Researcher: A phenylalanine on one of the target's helices lies against the antibody's second heavy-chain loop. The target is a PqqD family protein from Streptomyces, possibly just one domain of it, and the binder is an antibody Fv.

Target sequence: MGAKIQRSFDVRTDVATGSVLLVKGLDAYELDGVGAKVWTLCDGSNDVDQIADIVSSEYQVDRGVVLNDVTAFVASMLKAGLLEG

Starting Fv: VH: EVQLQESGPSLVKPSQTLSLTCSVTGDSHRSGSYSWIRKFPGNKLEYMGYIVSGLMVYYHPSLKSRISITRDTSKNQHYLQLSSVTTEDTATYYCANLDLEYWGEGTLVTVSA VL: DIVLTQSPATLSVTPGDSVSLSCRASQSVGNDLHWYQQKSHESPRLLIKYVSTRMSGIPSRFSGSGSGTDFTLSINSVETEDFGMYFCQQDKLSPYTFGGGTKLEIK

Predicted starting complex, target first:
Amino acid sequence: MGAKIQRSFDVRTDVATGSVLLVKGLDAYELDGVGAKVWTLCDGSNDVDQIADIVSSEYQVDRGVVLNDVTAFVASMLKAGLLEG
Amino acid sequence: EVQLQESGPSLVKPSQTLSLTCSVTGDSHRSGSYSWIRKFPGNKLEYMGYIVSGLMVYYHPSLKSRISITRDTSKNQHYLQLSSVTTEDTATYYCANLDLEYWGEGTLVTVSA
Amino acid sequence: DIVLTQSPATLSVTPGDSVSLSCRASQSVGNDLHWYQQKSHESPRLLIKYVSTRMSGIPSRFSGSGSGTDFTLSINSVETEDFGMYFCQQDKLSPYTFGGGTKLEIK
Repeated sequence: MGAKIQRSFDVRTDVATGSVLLVKGLDAYELDGVGAKVWTLCDGSNDVDQIADIVSSEYQVDRGVVLNDVTAFVASMLKAGLLEG
Repeated sequence: EVQLQESGPSLVKPSQTLSLTCSVTGDSHRSGSYSWIRKFPGNKLEYMGYIVSGLMVYYHPSLKSRISITRDTSKNQHYLQLSSVTTEDTATYYCANLDLEYWGEGTLVTVSA
Repeated sequence: DIVLTQSPATLSVTPGDSVSLSCRASQSVGNDLHWYQQKSHESPRLLIKYVSTRMSGIPSRFSGSGSGTDFTLSINSVETEDFGMYFCQQDKLSPYTFGGGTKLEIK
């Protein structure tokens, strides 16, 4: 049972055609469609394994590949202060 | 042992788009996250941005209107594009892993008319 | 942006001397401060991460200390292969930044 992942309160989300932009202070982070899905799943209800399950099922991608990508994504976002867990 | 190698033109004219490729070898399936850094004349280093597994890209605020970082997983390559270049973009460009432990050899790009 | 100020800009020494290179941050970076060496015609090489953790293969004459805003890279008994540029780098807050560098040169 891993830590539940939650979006930080000080991140603003801007939606544009084809991409999602996260803004924290002066910094902007661009997410692709799968990244945006992972972001919405970081609502305090899911750990990384649960996110990987949902994403691999929804996008029909090998779970091992998804878990690896989601783990790197969450680690980077935690470091950037975009997520808490 | 991860190895990175930058490739692309060494001379670019002002107002054009600088396009560089970073080819990665020896990387396990754990990495899909890479950084771009440039070194200006006078030894000033600038962290340009990074890509995390193709899901998220970060750009330095001063570059965000001109920069694009993308990847092609099938070729194990990632790419830097910098549009509307000026002579101020003359620098040695490096790709590196996200933690900046492994660096490419760097490629000098000169922006000149 | 967090500004990292390195001093001195140039340090001229004889092999065998011991030296200290300073890096000061404009605001706290905690322990997210790293040191790189770059010799002529080479790419940067990570020496020390997180203030004091020496990377594998880095000689024990290199050590780092400090926290918050003031950091030091120490080289005990400089060897001829140590001459070159030294940069500090922070990744506490985006945008990540490098210091201006210290040139270590033979006297």

Modeller: That is target Phe73. HC and LC mark the binder's heavy and light chains, and numbering runs sequentially along each chain. Every structure and effect on binding here comes from a model's prediction, not from measurement.

Researcher: The first trial puts tyrosine in place of HC Leu55, in CDR-H2. The leucine touches target Val34, Gly35, Asp69 and Phe73, and makes a backbone hydrogen bond with Asp32. What happens?

Modeller: Computed binding goes up sharply, making this the current lead. Tyrosine keeps those contacts and also reaches target Val70, so the larger ring probably fills this mostly nonpolar pocket better. Elsewhere, HC Ser53 gains a hydrogen bond to the target and LC Ser94 loses one.

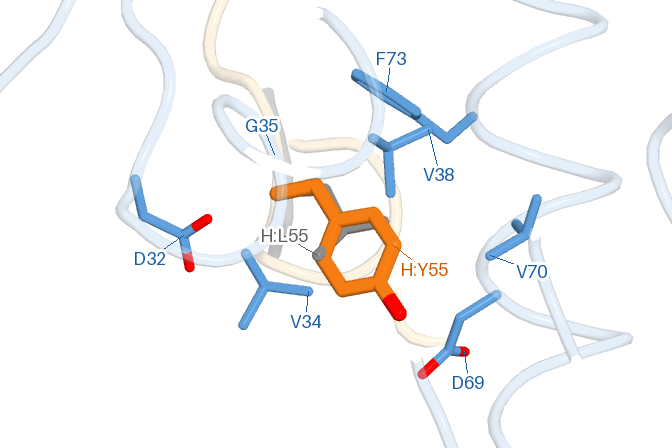
Tyrosine (orange) in place of HC Leu55 (gray), with target residues in blue, including Val34, Val70 and Phe73. Throughout, dashed lines are the polar contacts of just the one model drawn; the description keeps to bonds found in a majority of the models.

Researcher: HC Ser53 rests on target Asp69 and bonds to its backbone, while LC Ser94 in CDR-L3 grazes Asp27 and Tyr29. What about tyrosine in place of both?

Modeller: The predicted effect is strongly negative, and the complex no longer has a reliable arrangement. One or both rings may be too bulky, but the pairing hides which.

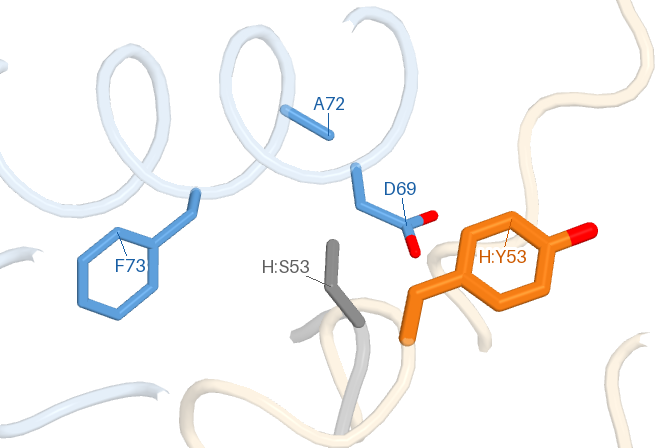
Tyrosine in place of HC Ser53, near target Asp69, Ala72 and Phe73.

Researcher: And alanine in place of that same HC Ser53, with arginine in place of LC Pro95, which has no lasting target contact?

Modeller: The pair is predicted to strengthen binding and becomes the current lead. Alanine gives up the hydrogen bond but stays against target Asp69. Arginine lies against target Leu26 and forms a salt bridge with Asp27. LC Ser94 also regains its bond to target Tyr29, and HC Val57 now touches Glu30. Either mutation could account for the gain.

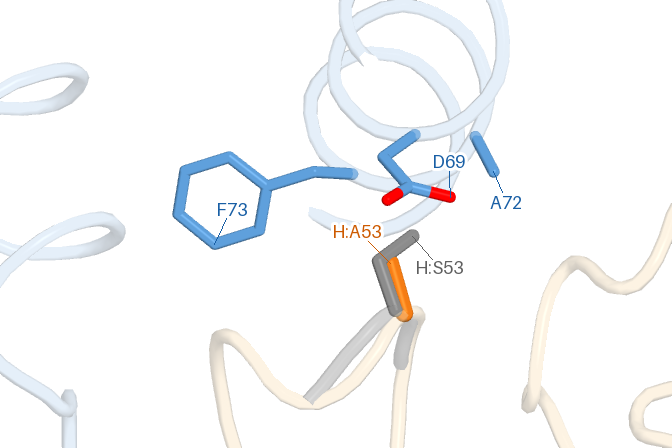
Alanine in place of HC Ser53, near target Asp69, Ala72 and Phe73.

Researcher: HC Gly54 only brushes target Asp32. How does alanine in place of it fare?

Modeller: Computed binding goes down. Alanine brushes Asp32 just as lightly, while HC Val57 loses its packing on target Glu30 and LC Arg95 settles against Asp27. The loop may shift a little, but the contacts offer no clear explanation.

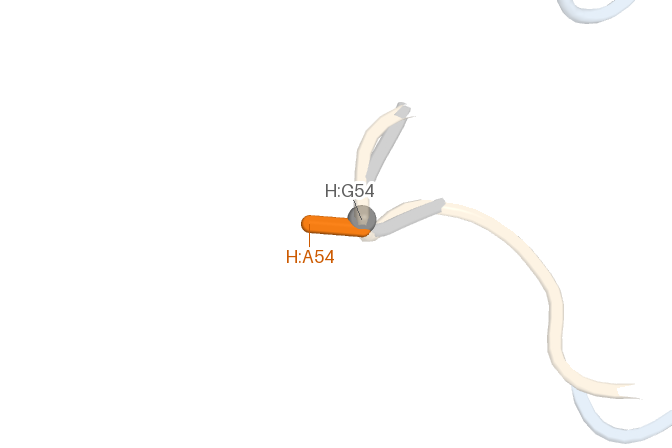
Alanine in place of HC Gly54, with no target residue near enough to draw.

Researcher: What about lysine in place of HC Tyr55, whose ring sits among target Val34, Gly35, Asp69, Val70 and Phe73?

Modeller: That is predicted to weaken binding greatly. Lysine keeps the backbone bond and forms a salt bridge with target Asp69, but loses Gly35 and Val70. HC Ala53 and Val57 lose packing too. A charge pair apparently cannot make up for a poorly filled pocket.

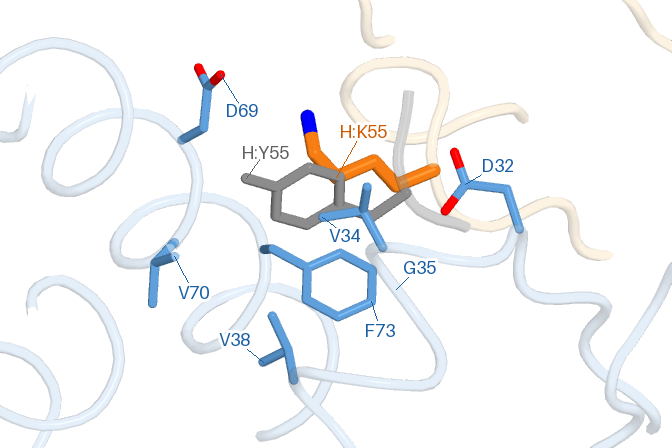
Lysine in place of HC Tyr55, among target Asp32, Val34, Asp69 and Phe73.

Researcher: Next comes lysine in place of HC Val57, with phenylalanine in place of LC Ser94. The valine touches target Glu30 and pairs with its backbone, and the serine touches and hydrogen-bonds to Tyr29.

Modeller: The predicted effect is negative. Lysine keeps the backbone bond but loses the packing, and forms no salt bridge with Glu30. Phenylalanine leaves target Tyr29 for Ser76, Lys79 and Ala80. Either lost interaction might be responsible.

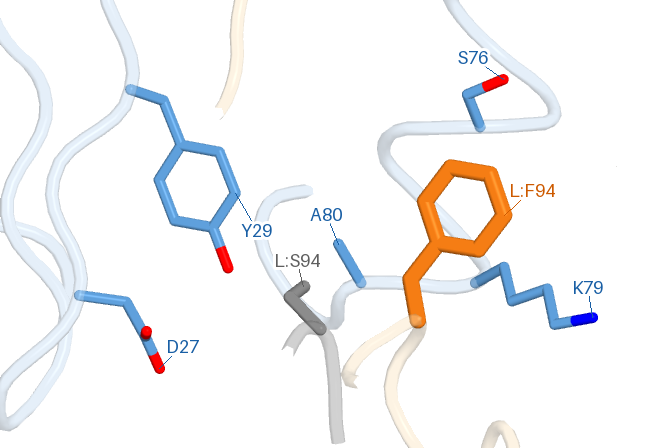
Phenylalanine in place of LC Ser94, with target Tyr29, Ser76, Lys79 and Ala80.

Researcher: Suppose the current lead takes leucine in place of HC Tyr55, in the pocket by target Val70 and Phe73?

Modeller: Computed binding falls. Leucine keeps every contact except Val70, which supports the idea that the ring's extra reach matters.

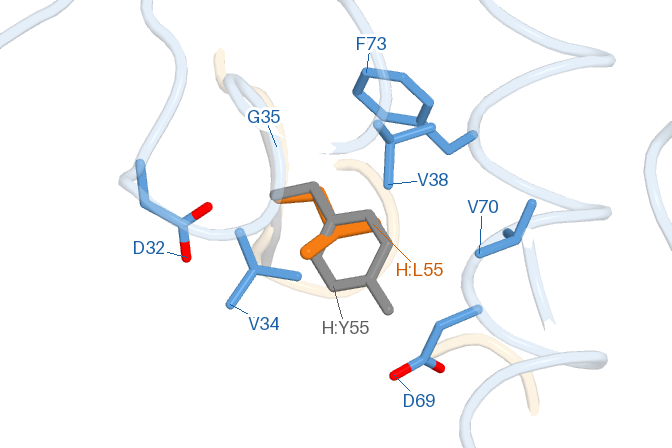
Leucine in place of HC Tyr55, among target Val34, Val70 and Phe73.

Researcher: And that mutation together with serine in place of HC Leu98, a CDR-H3 residue that skims target Ser76?

Modeller: This too is predicted to weaken binding relative to the current lead. HC Leu55 again misses target Val70, and the serine has no stable contact. The leucine alone is already unfavorable, so the serine's share is unclear.

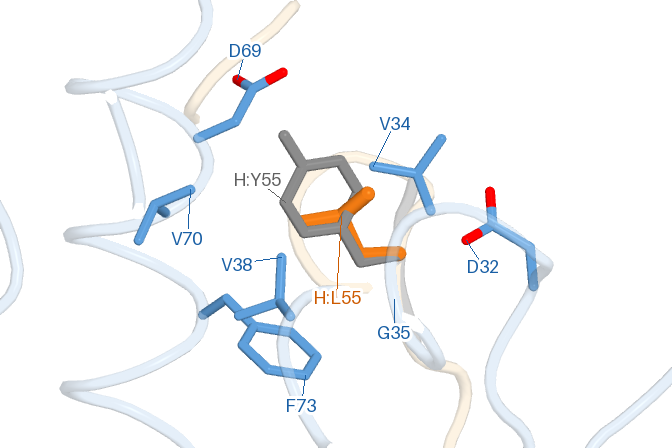
Leucine in place of HC Tyr55, with target Asp32, Gly35, Val70 and Phe73.

Researcher: Now alanine in place of HC Ser33 in CDR-H1, plus asparagine in place of HC Gly54. The old residues just graze target Ala72 and Asp32, respectively.

Modeller: The predicted effect is positive, and both mutations carry forward in the current lead. Alanine makes no consistent contact, and asparagine only grazes Asp32. However, HC Asp99 gains a salt bridge with target Lys79, and LC Arg95 packs against Asp27. The benefit may be indirect, through loop positioning, and cannot be assigned to either mutation.

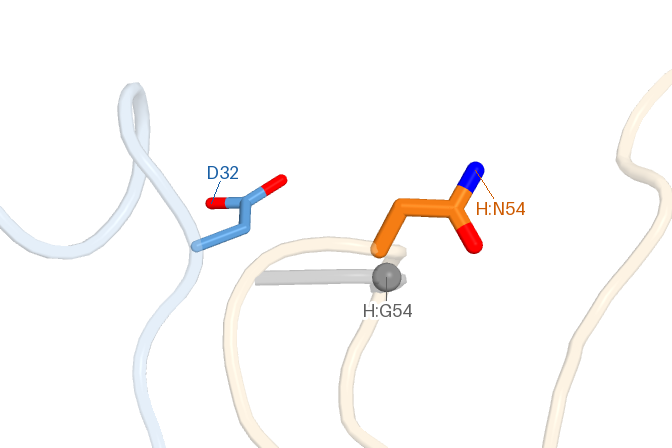
Asparagine in place of HC Gly54, beside target Asp32.

Researcher: LC Arg95 lies against target Leu26 and Asp27, with a salt bridge to the latter. What does serine in place of it do?

Modeller: Computed binding is essentially unchanged, and the current lead keeps arginine. Serine makes only glancing contact with Asp27, so the salt bridge seems dispensable, perhaps because water competes for those charges.

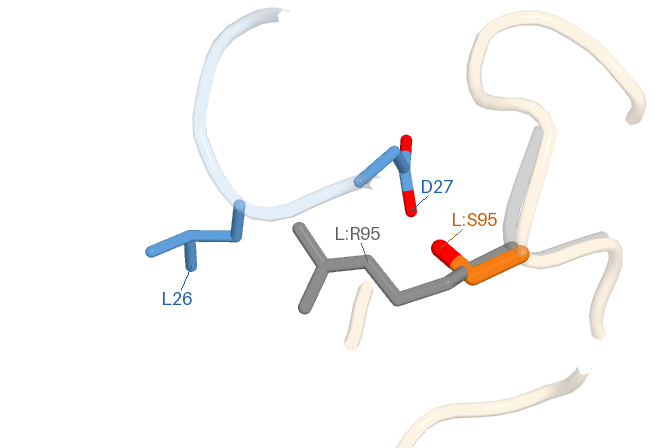
Serine in place of LC Arg95, near target Leu26 and Asp27.

Researcher: What about arginine in place of both HC Tyr55, in the target's Phe73 pocket, and LC Ser94, bonded to target Tyr29?

Modeller: Computed binding drops steeply, and the antibody docks differently. HC Arg55 has no lasting contact. LC Arg94 ends up against target Ala16 and Leu21, pairing with Asp14 but close to the like charge of Arg12. A poor match between charge and pocket would fit the lysine trial, though either arginine could drive the move.

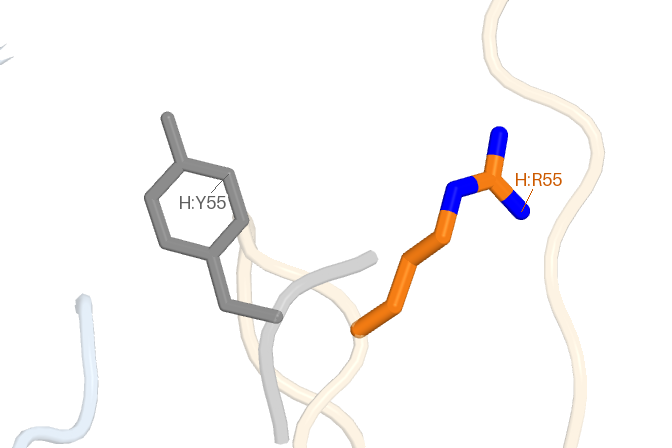
Arginine in place of HC Tyr55, with the designs superimposed and no target residue near enough to draw.

Researcher: HC Tyr58 packs against target Asp27 and Tyr29 and hydrogen-bonds to Asp27. How about tryptophan in place of Tyr58?

Modeller: The predicted effect is heavily negative. Tryptophan keeps the hydrogen bond and the Tyr29 contact, but no longer packs on Asp27. The LC picks up polar contacts with target Lys79 and Leu26, while HC Asp99 loses its salt bridge. The wider ring may nudge the interface out of its fit.

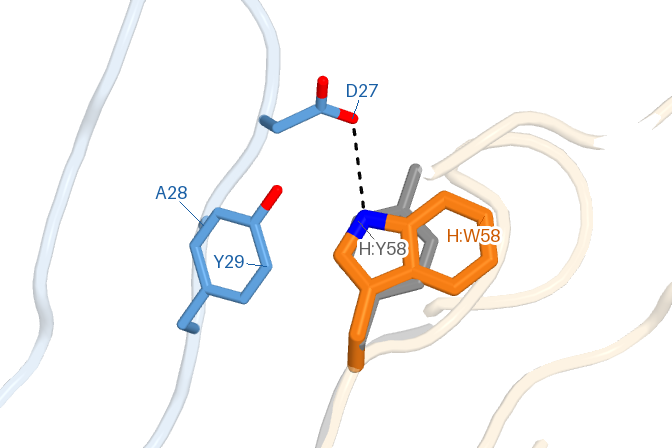
Tryptophan in place of HC Tyr58, beside target Asp27, Ala28 and Tyr29.

Researcher: Then asparagine in place of both HC Tyr50 and LC Asp91? The tyrosine lightly touches target Tyr29 and Ala80, and the aspartate lies against Lys79 in a salt bridge.

Modeller: The pair is predicted to weaken binding severely. HC Asn50 loses touch with the target, and LC Asn91 only skims Lys79. HC Asp99 loses its bridge to that lysine too, although LC Asp32 gains one. The missing charge is a plausible cause, but so is the missing ring.

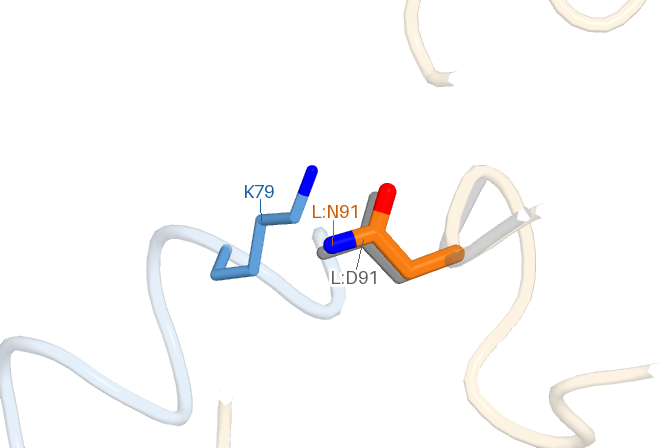
Asparagine in place of LC Asp91, near target Lys79.

Researcher: What of leucine in place of HC Tyr58, the residue against target Asp27 and Tyr29?

Modeller: Computed binding goes down a long way, despite new CDR-L3 contacts around target Leu26 and Asp27. Leucine touches both original partners but cannot make the hydrogen bond, and LC Asp91 and Arg95 lose some packing. Taken with tryptophan, this suggests the position needs both tyrosine's shape and its hydroxyl.

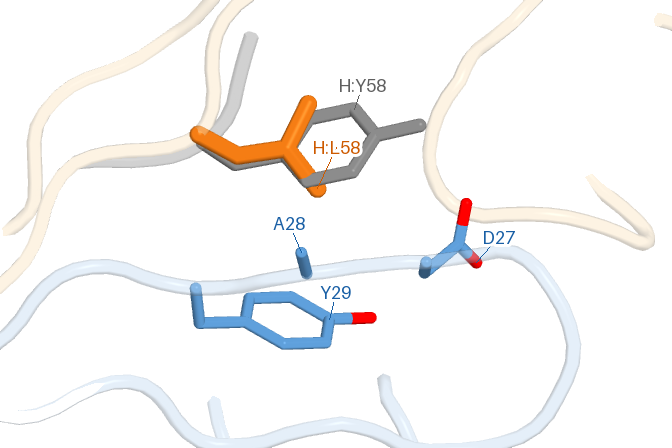
Leucine in place of HC Tyr58, beside target Asp27, Ala28 and Tyr29.

Researcher: Another trial combines arginine in place of HC Tyr55, in the Phe73 pocket, with isoleucine in place of LC Arg95, by target Leu26 and Asp27.

Modeller: The predicted effect is very negative, with no trustworthy docking to read contacts from. Charge in the pocket is again a suspect, but the isoleucine may contribute.

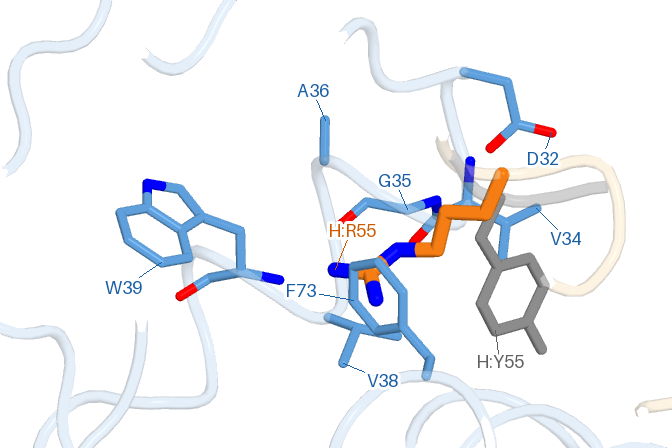
Arginine in place of HC Tyr55, overlaid on the current lead's pose near target Val34, Trp39 and Phe73.

Researcher: And leucine alone in place of LC Ser94, the hydrogen-bond partner of target Tyr29?

Modeller: It is predicted to weaken binding. Like phenylalanine, leucine moves to target Ser76, Lys79 and Ala80. LC Asp91 loses its salt bridge with Lys79, HC Val52 leaves target Ala72, and LC Arg95 nears the like charge of target Lys24. Bulk here seems to disturb neighboring contacts.

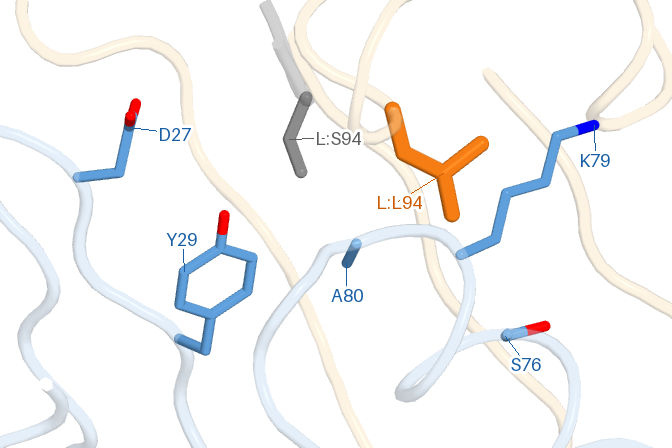
Leucine in place of LC Ser94, with target Tyr29, Ser76, Lys79 and Ala80.

Researcher: What about isoleucine in place of both HC Val57, paired with target Glu30, and LC Arg95, paired with Asp27?

Modeller: Computed binding falls sharply, and no dependable pose emerges. Both variants carrying LC Ile95 behave this way, hinting that it fits poorly where serine is tolerated. It never appears alone, so that remains uncertain.

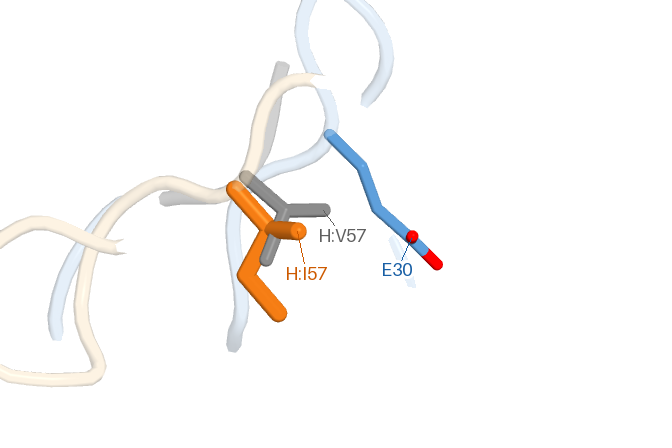
Isoleucine in place of HC Val57, beside target Glu30.

Researcher: Which design comes out best overall?

Modeller: The one with HC Ala33, Ala53, Asn54 and Tyr55, plus LC Arg95. Its computed binding is far above the starting design's, and its interface is predicted with confidence.

Final Fv: VH: EVQLQESGPSLVKPSQTLSLTCSVTGDSHRSGAYSWIRKFPGNKLEYMGYIVANYMVYYHPSLKSRISITRDTSKNQHYLQLSSVTTEDTATYYCANLDLEYWGEGTLVTVSA VL: DIVLTQSPATLSVTPGDSVSLSCRASQSVGNDLHWYQQKSHESPRLLIKYVSTRMSGIPSRFSGSGSGTDFTLSINSVETEDFGMYFCQQDKLSRYTFGGGTKLEIK

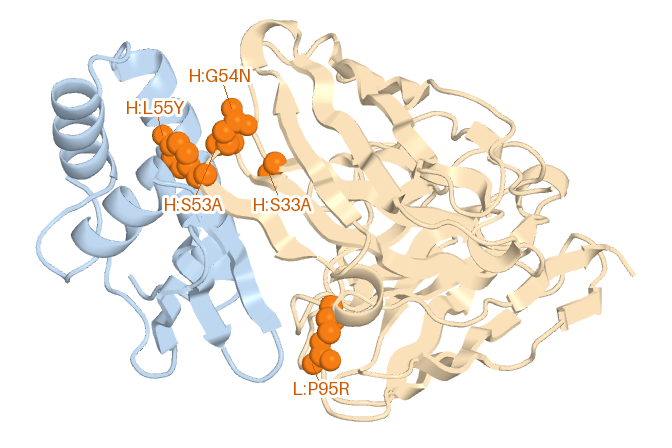
The final complex, with the target pale blue, the binder pale orange and the mutated side chains as orange spheres.

Researcher: So what does this target want from a binder?

Modeller: The predictions favor a CDR-H2 that bonds backbone to backbone with target Asp32 and Glu30 and covers the nonpolar patch around Phe73. Tyrosine suits HC 55, where it reaches target Val70, and HC 58, where it packs and bonds to Asp27. HC Val52 and Met56 add nonpolar packing on Phe73, though neither is varied here.

Small residues appear to suit HC 53 and LC 94, with serine at the latter bonding to target Tyr29. Acidic LC Asp91 and HC Asp99 meet target Lys79, although their individual worth is unresolved. LC 95 accepts arginine or serine.

The predictions argue against positive charge at HC 55, tryptophan or leucine at HC 58, bulk at LC 94 and, more tentatively, isoleucine at LC 95. Here they reward a close fit more reliably than an added salt bridge.